# Binding an acidic, partly hydrophobic face of a HEPN domain protein

How can a small protein cover exposed hydrophobic side chains while satisfying the charged groups beside them? This site on a HEPN domain-containing protein from Hymenobacter mixes nonpolar helical surface with aspartates and glutamates, which are costly to take out of water without a partner.

Target sequence: MPRNKAGYCMLPKTPEQKRVAMSMLTADRDMEAAETLLQASPHLYENIGFHCQQATEKYLKAVLVASSLPTPFIHDLTKLLLPLVQANLIQFSHQDLVEAAILNEFGVELRYETDDDPSYTSADLLTMATRFQTKLRPLAQAFLI

The starting design, a helical minibinder of 63 residues: MTSMEKRAKLQVLLIEIVASGKPDEEKEKQVRELYATMTEESREKYKRKFSSFFVNVLEKVLQ

Predicted complex (target, then binder):
Amino acid sequence: MPRNKAGYCMLPKTPEQKRVAMSMLTADRDMEAAETLLQASPHLYENIGFHCQQATEKYLKAVLVASSLPTPFIHDLTKLLLPLVQANLIQFSHQDLVEAAILNEFGVELRYETDDDPSYTSADLLTMATRFQTKLRPLAQAFLI
Amino acid sequence: MTSMEKRAKLQVLLIEIVASGKPDEEKEKQVRELYATMTEESREKYKRKFSSFFVNVLEKVLQ
């Protein structure tokens, strides 16, 4: 029988589990896109940043759904992480908050045209997204088990 | 410090105020104090960029 993880065939998934699974799948694909671009075309700074921001956004939304918290249709990472902080569900360091704000620069609604050189490389952006993946993805995956 | 870093620091300060667990009146006071350090151009820019989550606090400060 086909299985969604570890070869297990589960009872019918709830609408929330289906949303979490889809958000995780698409977030994983954004991470793969960012990793692939970094290896092949590291000069595509804003494209890499976009995928890093999208991955983090989708992981945050997956955890919000899994936590039964409002999941607004927005792209702002700091707005998405705030309910998790206020509910004491996840410990976000000051560094986590700074990095979410940096990744926000590459999101659709918050994209800015920079007027000076950025302090961060494409590799730095991927490192930030990877740290969010490491913190968030296991929580979303646990909801599916 | 780059423009990106300055914007990131402002966002973090606002998040830390909102997440502080303090009464809404104290949060409003702290946002007003932060906005007093900003130019008129910056205040208007951030009013348009913040979500409904921050909108009530920011609108009180800007009105």
């Amino acid at each position: 029988m086909p299985r969604n993880k570890a070869g297990y065939c589960m009872l019918p998934k709830t609408p929330e589990q289906k949303r979490v699974a889809m958000s995780m799948l698409t977030a994983d694909r954004d991470m793969e896109a960012a990793e692939t671009l970094l290896q092949a075309s590291p000069h595509l700074y804003e494209n890499i940043g976009f995928h890093c921001q999208q991955a983090t956004e989708k992981y945050l939304k997956a955890v919000l759904v899994a936590s039964s918290l409002p999941t607004p249709f927005i792209h702002d990472l700091t707005k998405l992480l705030l309910p998790l902080v206020q509910a004491n569900l996840i410990q976000f360091s000051h560094q986590d908050l700074v990095e979410a704000a940096i990744l926000n620069e590459f999101g659709v609604e918050l994209r800015y045209e920079t007027d000076d050189d950025p302090s961060y490389t494409s590799a730095d952006l991927l490192t930030m997204a990877t740290r969010f993946q490491t913190k968030l993805r296991p929580l979303a995956q646990a909801f599916l088990i | 410090m780059t423009s990106m870093e300055k914007r990131a620091k402002l966002q973090v300060l606002l998040i830390e105020i909102v997440a502080s667990g303090k009464p809404d009146e104290e949060k409003e006071k702290q946002v007003r104090e932060l906005y007093a350090t900003m130019t008129e151009e910056s205040r208007e820019k951030y009013k348009r960029k913040f979500s409904s989550f921050f909108v009530n606090v920011l609108e009180k400060v800007l009105q």

All structures and binding effects here are computed predictions, not experimental findings. Each candidate adds one or more swaps to the current lead, initially the starting design, and is compared with it. Swaps always name binder residues.

## Helix 1 and the surface around target E105

What does M4R do? The binder's M4, in helix 1, rests against target E105, F106 and Y120.

Prediction: The candidate is a poorer predicted binder, and its placement is uncertain. Arginine might pair with nearby acids, but its charged tip probably suits the aromatic patch less well than methionine does.

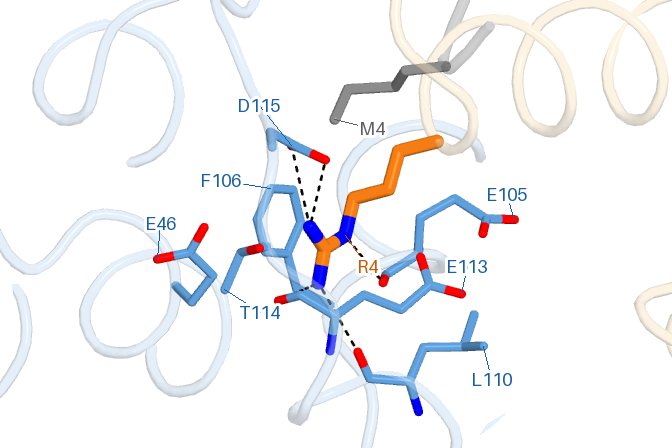
M4R near target E105, F106 and D115, with the old side chain gray, the new one orange and target residues blue. These views use one predicted model apiece and draw its polar contacts as dashes; the text follows the consensus of the predictions, so the two can differ.

What if M4G removes the side chain that meets target E105, F106 and Y120?

Prediction: Predicted binding is much weaker, with no reliable bound structure. Glycine offers no side chain to pack and tends to loosen helices, and either could contribute.

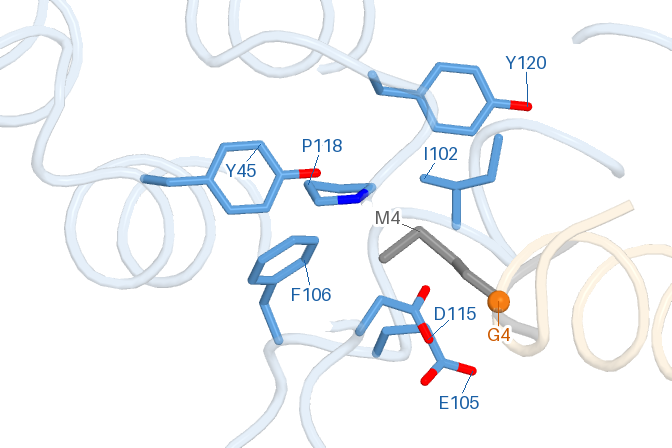
M4G beside target E105, F106 and Y120.

How does R7Y/K49F/F53V fare? Binder R7 in helix 1 forms a salt bridge with target E105 and touches Y112. Binder K49 in helix 3 meets target L110 and makes a backbone hydrogen bond to K79, while binder F53 in helix 4 has no lasting contact.

Prediction: The modelled interaction gets much weaker, and no clear arrangement emerges. Losing the salt bridge is a plausible cause, though the swaps cannot be separated.

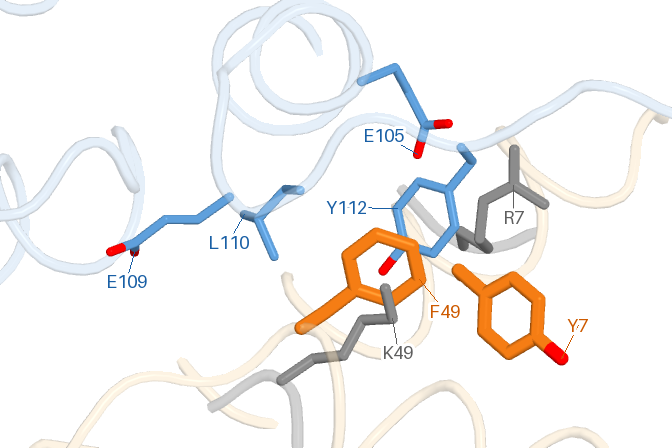
K49F and R7Y overlaid on the earlier pose, near target E105, L110 and Y112.

What follows from T2K/R7F/V12N? Besides replacing the partner of target E105, it changes binder T2, a loop residue grazing target D116, D117 and S119, and binder V12, which lies in helix 1 against target L97 and V98.

Prediction: This candidate is predicted to bind far more weakly and cannot be placed with confidence. It removes a charge pair and puts a polar amide at a hydrophobic contact, and both may be costly.

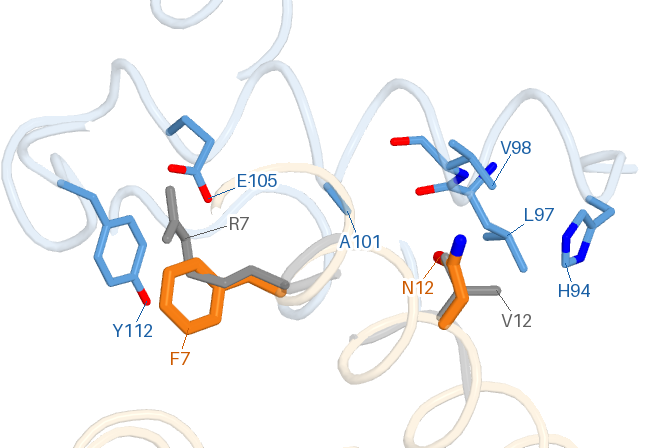
V12N and R7F overlaid on the earlier pose, near target L97, V98, E105 and Y112.

What about R7L/K49P/S51N? Binder R7 contacts target E105 and Y112, binder K49 contacts target K79 and L110, and the binder's loop residue S51 just brushes target K79.

Prediction: The predicted effect is negative, so the starting design remains the current lead. The new contacts are uncertain, but the missing arginine or a proline disturbing helix 3 could be responsible.

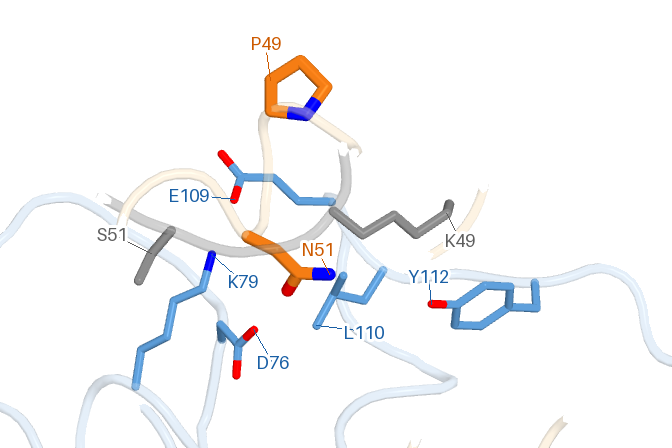
K49P and S51N overlaid on the earlier pose, near target D76, K79 and L110.

## Helix 4 and target T78

What happens with F54W? The binder's F54, in helix 4, makes no consistent contact with the target.

Prediction: Predicted binding is much stronger, and this candidate becomes the current lead. W54 lies against target T78 and hydrogen bonds to it, plausibly because indole offers more reach than a phenyl ring, along with an NH donor. The binder also shifts: its Q11 now meets target T78, for example, while its R7 leaves target Y112. The gain may partly reflect this new seating.

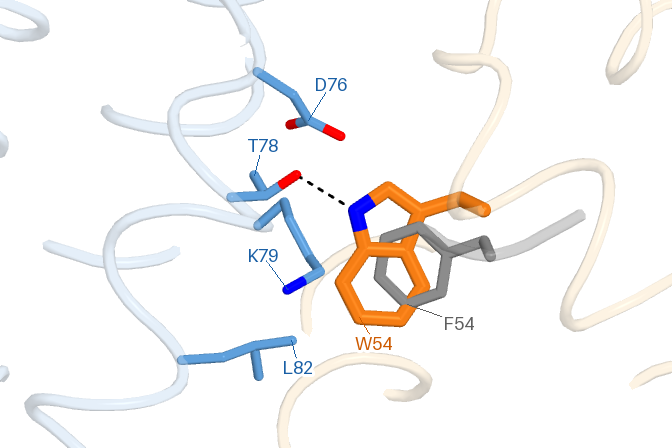
F54W near target T78, K79 and L82, with the old binder overlaid on the new pose.

## Target E105 and the neighboring acidic loop

How does M4R behave in the shifted pose, where binder M4 touches target E105 and Y120?

Prediction: It gives a far poorer predicted binder. R4 forms a salt bridge with target E46, hydrogen bonds to the E113 backbone and touches E105, F106 and D115. Elsewhere, contacts are both gained and lost. These changes do not readily explain the drop, though stripping water from arginine may cost more than its new bonds repay.

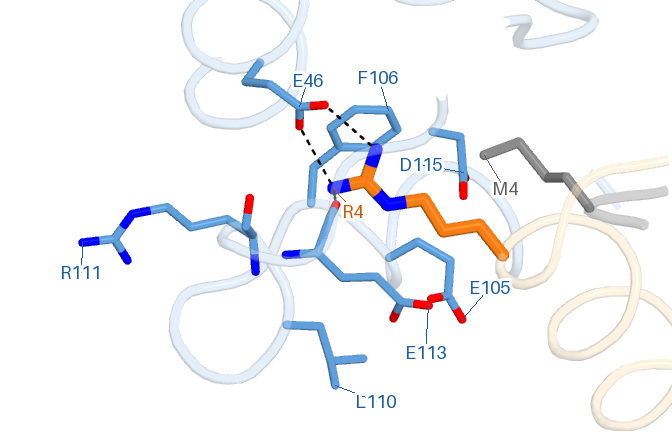
M4R among target E46, E105, F106, E113 and D115.

What does S3A/K27L/K49L do? Binder S3 in helix 1 skims target D116, and binder K27 in helix 2 has no regular partner on the target. Binder K49 now pairs with target D115 and hydrogen bonds to the E113 backbone.

Prediction: The candidate is predicted to bind much more tightly, and all three swaps join F54W in the current lead. L49 settles against target E105 and L110, with a backbone hydrogen bond to N104, and binder F50 gains contact with target A101. Binder A3 and L27 make little or no contact, so a better fit around position 49 seems the likeliest cause, although no candidate isolates it.

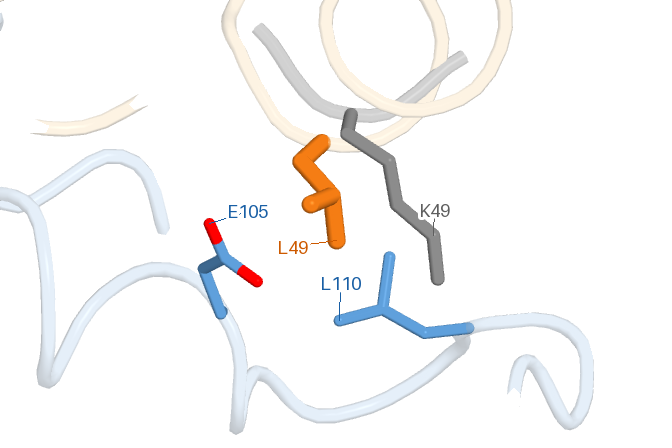
K49L near target E105 and L110, with the old binder overlaid on the new pose.

## The surface from target D76 to A101

How does R7K/S51L/W54E compare? Binder R7 now bridges target E105 and D115, and binder S51 hydrogen bonds to target D76. Binder W54 bonds to target T78 and covers T78, K79 and L82.

Prediction: The modelled interaction gets far weaker, leaving no dependable pose. Leucine lacks serine's hydroxyl, glutamate replaces a broad ring with a charge near target D76, and lysine may not bridge acids as arginine does. Any of these could matter.

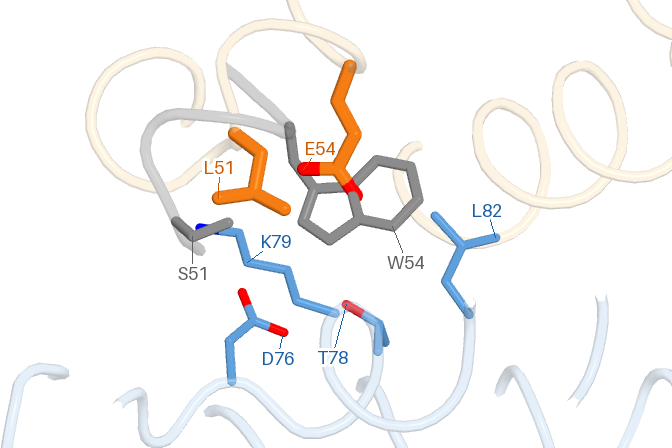
W54E and S51L beside target D76, T78, K79 and L82.

What about E25K/W54F/V61I? It replaces the tryptophan on target T78, K79 and L82, along with binder E25 in helix 2 and V61 in helix 4, neither of which keeps contact with the target.

Prediction: Predicted binding is about the same, and the current lead is kept. F54 still touches target T78 and K79, without the hydrogen bond or the L82 contact. Unless the other swaps compensate, an aromatic ring appears sufficient in this setting, which cautions against crediting the earlier gain to the hydrogen bond alone.

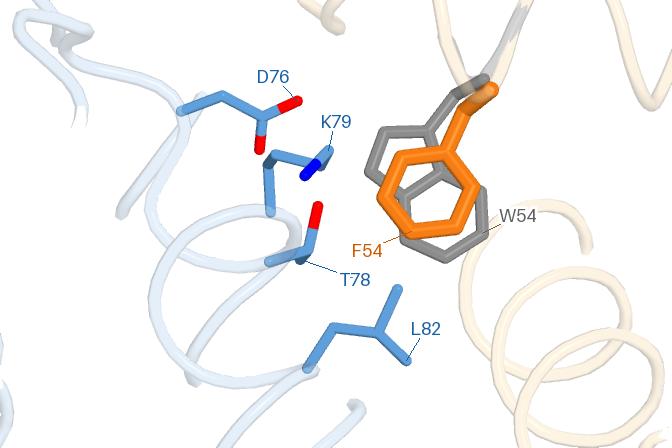
W54F beside target T78, K79 and L82.

What comes of E5D/R7G/F50M? In helix 1, binder E5 touches target S119, and binder R7 pairs with target E105 and D115. The binder's loop residue F50 leans on target A101 and N104.

Prediction: The predicted effect is strongly negative, and the bound geometry is unresolved. Glycine removes the salt bridges and may destabilize the helix, while losing the ring at position 50 could add to the cost.

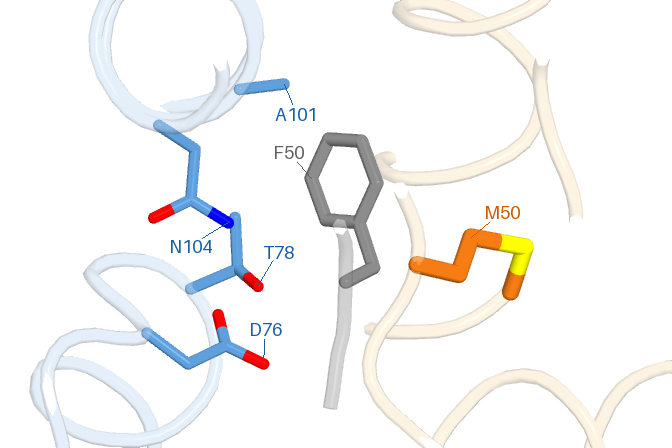
F50M near target T78, A101 and N104.

What does Q11R do on its own? Binder Q11, in helix 1, hydrogen bonds to target T78 and sits against T78 and A101.

Prediction: The candidate is predicted to bind much more weakly. R11 keeps those contacts and adds a salt bridge to target D76, but binder F50 loses its packing with target A101, as does binder S51 with target D76. The longer side chain probably crowds the binder's own loop, outweighing the new charge pair.

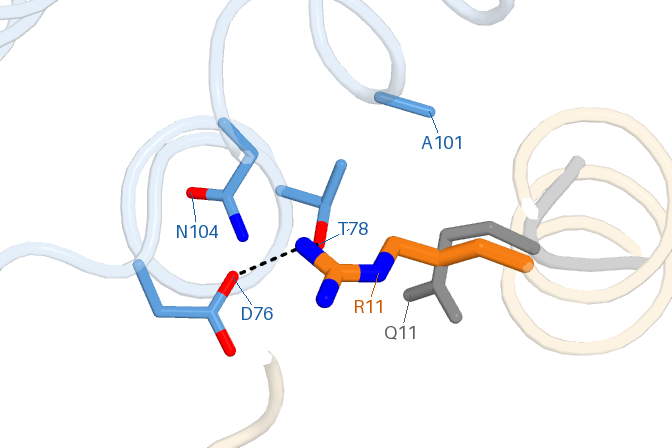
Q11R among target D76, T78, A101 and N104.

## Target E105, D115 and the flanking contacts

What happens when R7L alone replaces the arginine paired with target E105 and D115?

Prediction: Predicted binding is far weaker. L7 finds no stable contact, and binder M4, E5 and L49 each lose some packing. Binder K45 picks up a salt bridge to target E105, apparently without making up the loss. This single swap isolates position 7 and suggests that these acids need a long, positively charged partner there.

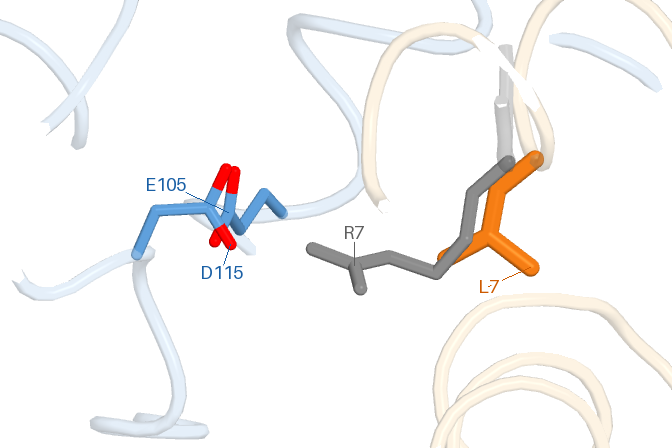
R7L beside target E105 and D115.

How does R7T/K45I/F53W fare? Binder R7 pairs with target E105 and D115, while binder K45 in helix 3 pairs with target D115 and bonds to the E113 backbone. Binder F53 now rests on target K79 and L82.

Prediction: This is a much poorer predicted binder, with no trustworthy placement. Removing positive charges from the acidic patch could account for that, so the tryptophan cannot be judged separately.

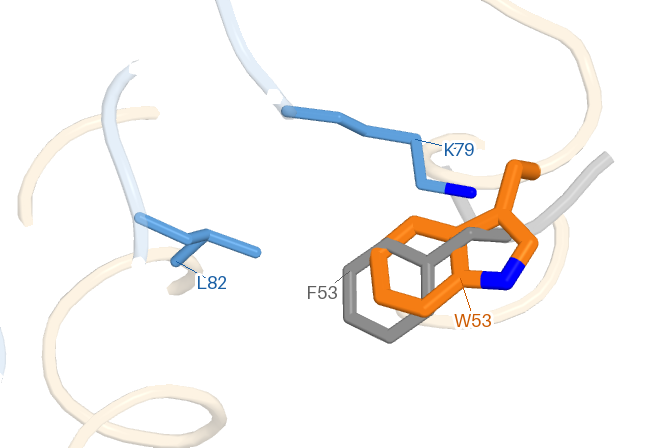
F53W beside target K79 and L82.

What is the effect of M4L/R48A/L49R? Binder M4 touches target E105, F106 and Y120. In helix 3, binder R48 pairs with target E113, and binder L49 meets target E105 and L110, with a backbone bond to N104.

Prediction: The modelled interaction is essentially unchanged, and the swaps are not kept. L4 retains target E105 and Y120, and A48 touches target Y112. R49 keeps the backbone bond, pairs with target E105 and bonds to the E113 backbone, perhaps offsetting the salt bridge lost at position 48.

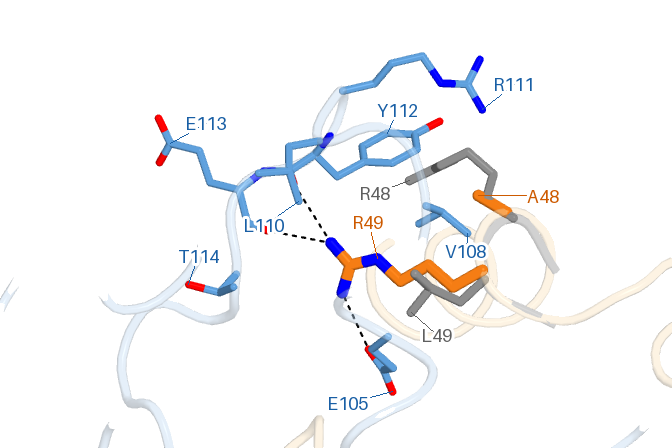
L49R and R48A near target E105, L110, Y112 and E113.

And M4L/E16Q/L49A? Binder M4 and L49 start with the contacts just described, while binder E16 in helix 1 only grazes target H94.

Prediction: The predicted effect is roughly neutral, and the current lead stands. L4 again meets target E105 and Y120, and Q16 stays marginal. A49 loses target L110 but keeps E105 and the backbone bond to N104. Since leucine, arginine and alanine all preserve that bond, backbone placement may matter more here than the side chain.

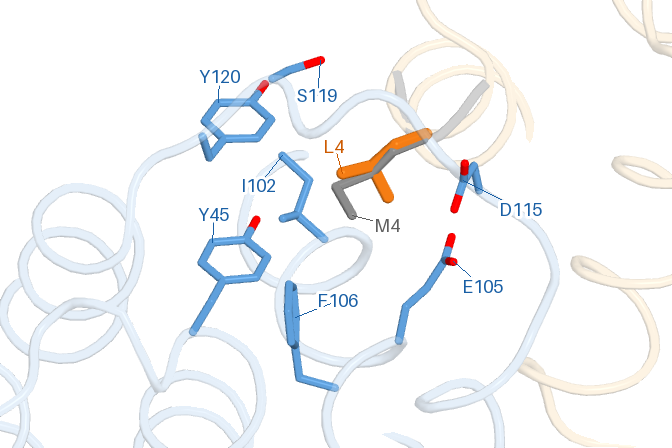
M4L near target E105, F106 and Y120.

## Around target A101 and N104

What does A8V/F50N/W54F do? Binder A8 in helix 1 lightly brushes target V98, A101 and I102. Binder F50 lies on target A101 and N104, and binder W54 on target T78, K79 and L82.

Prediction: The candidate is predicted to bind more weakly and is set aside. V8 gains packing with target A101 and I102, N50 hydrogen bonds to target N104, and F54 keeps target T78 and K79. However, the backbone bonds linking binder L49 to target N104 and binder K45 to target E113 disappear. Because W54F was tolerated earlier, suspicion falls on F50N or A8V, though neither is isolated.

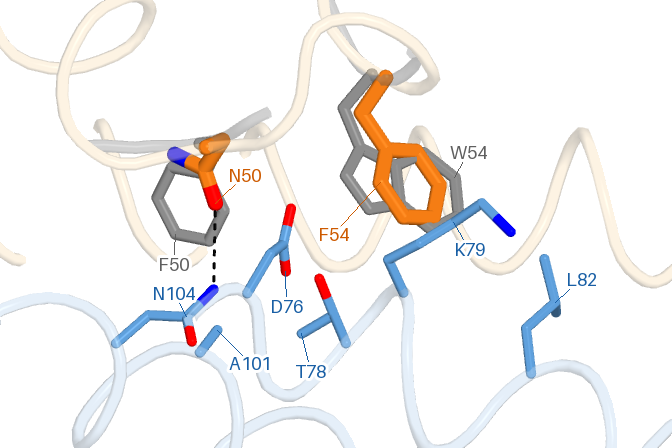
W54F and F50N near target T78, K79, A101 and N104.

## The whole interface

The best design carries S3A/K27L/K49L/F54W and is predicted to bind far more tightly than the start, with a confidently modelled interface.

Its sequence: MTAMEKRAKLQVLLIEIVASGKPDEELEKQVRELYATMTEESREKYKRLFSSFWVNVLEKVLQ

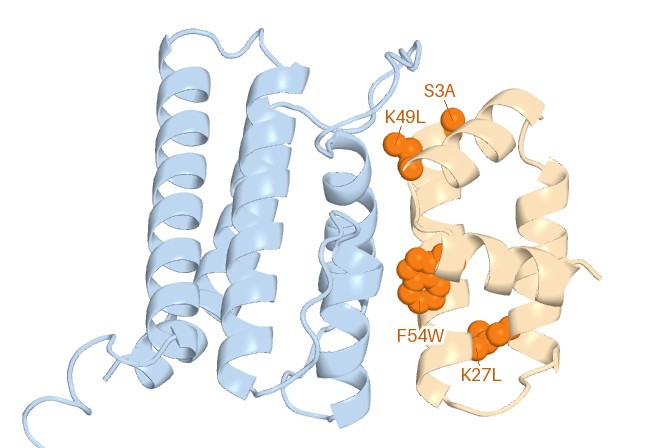
The final complex, with the target pale blue, the binder pale orange and side chains that differ from the start as orange spheres.

The predictions favor a binder that meets the target's acidic patch with well-placed positive charge. The clearest case is binder R7, facing target E105 and D115, with binder K45 and R48 nearby. Position 4 favors a nonpolar side chain, methionine or apparently leucine, and position 11 favors glutamine over arginine. Binder V12, I15 and V18 cover the hydrophobic surface of target L82, L97 and V98, though none is tested alone.

Further along the binder, the models favor an aromatic ring at position 54 against target T78 and K79, and a backbone at position 49 that can bond to target N104. Binder F50 and F53 supply aromatic packing and S51 bonds to target D76, but the case for keeping them rests on combined swaps.

The predictions argue against removing the binder's R7, placing glycine at position 4, or putting arginine at 4 or 11, and less directly against an acid at 54. Even on this acidic surface, a new salt bridge can accompany weaker predicted binding, so added charge has to suit the packing around it.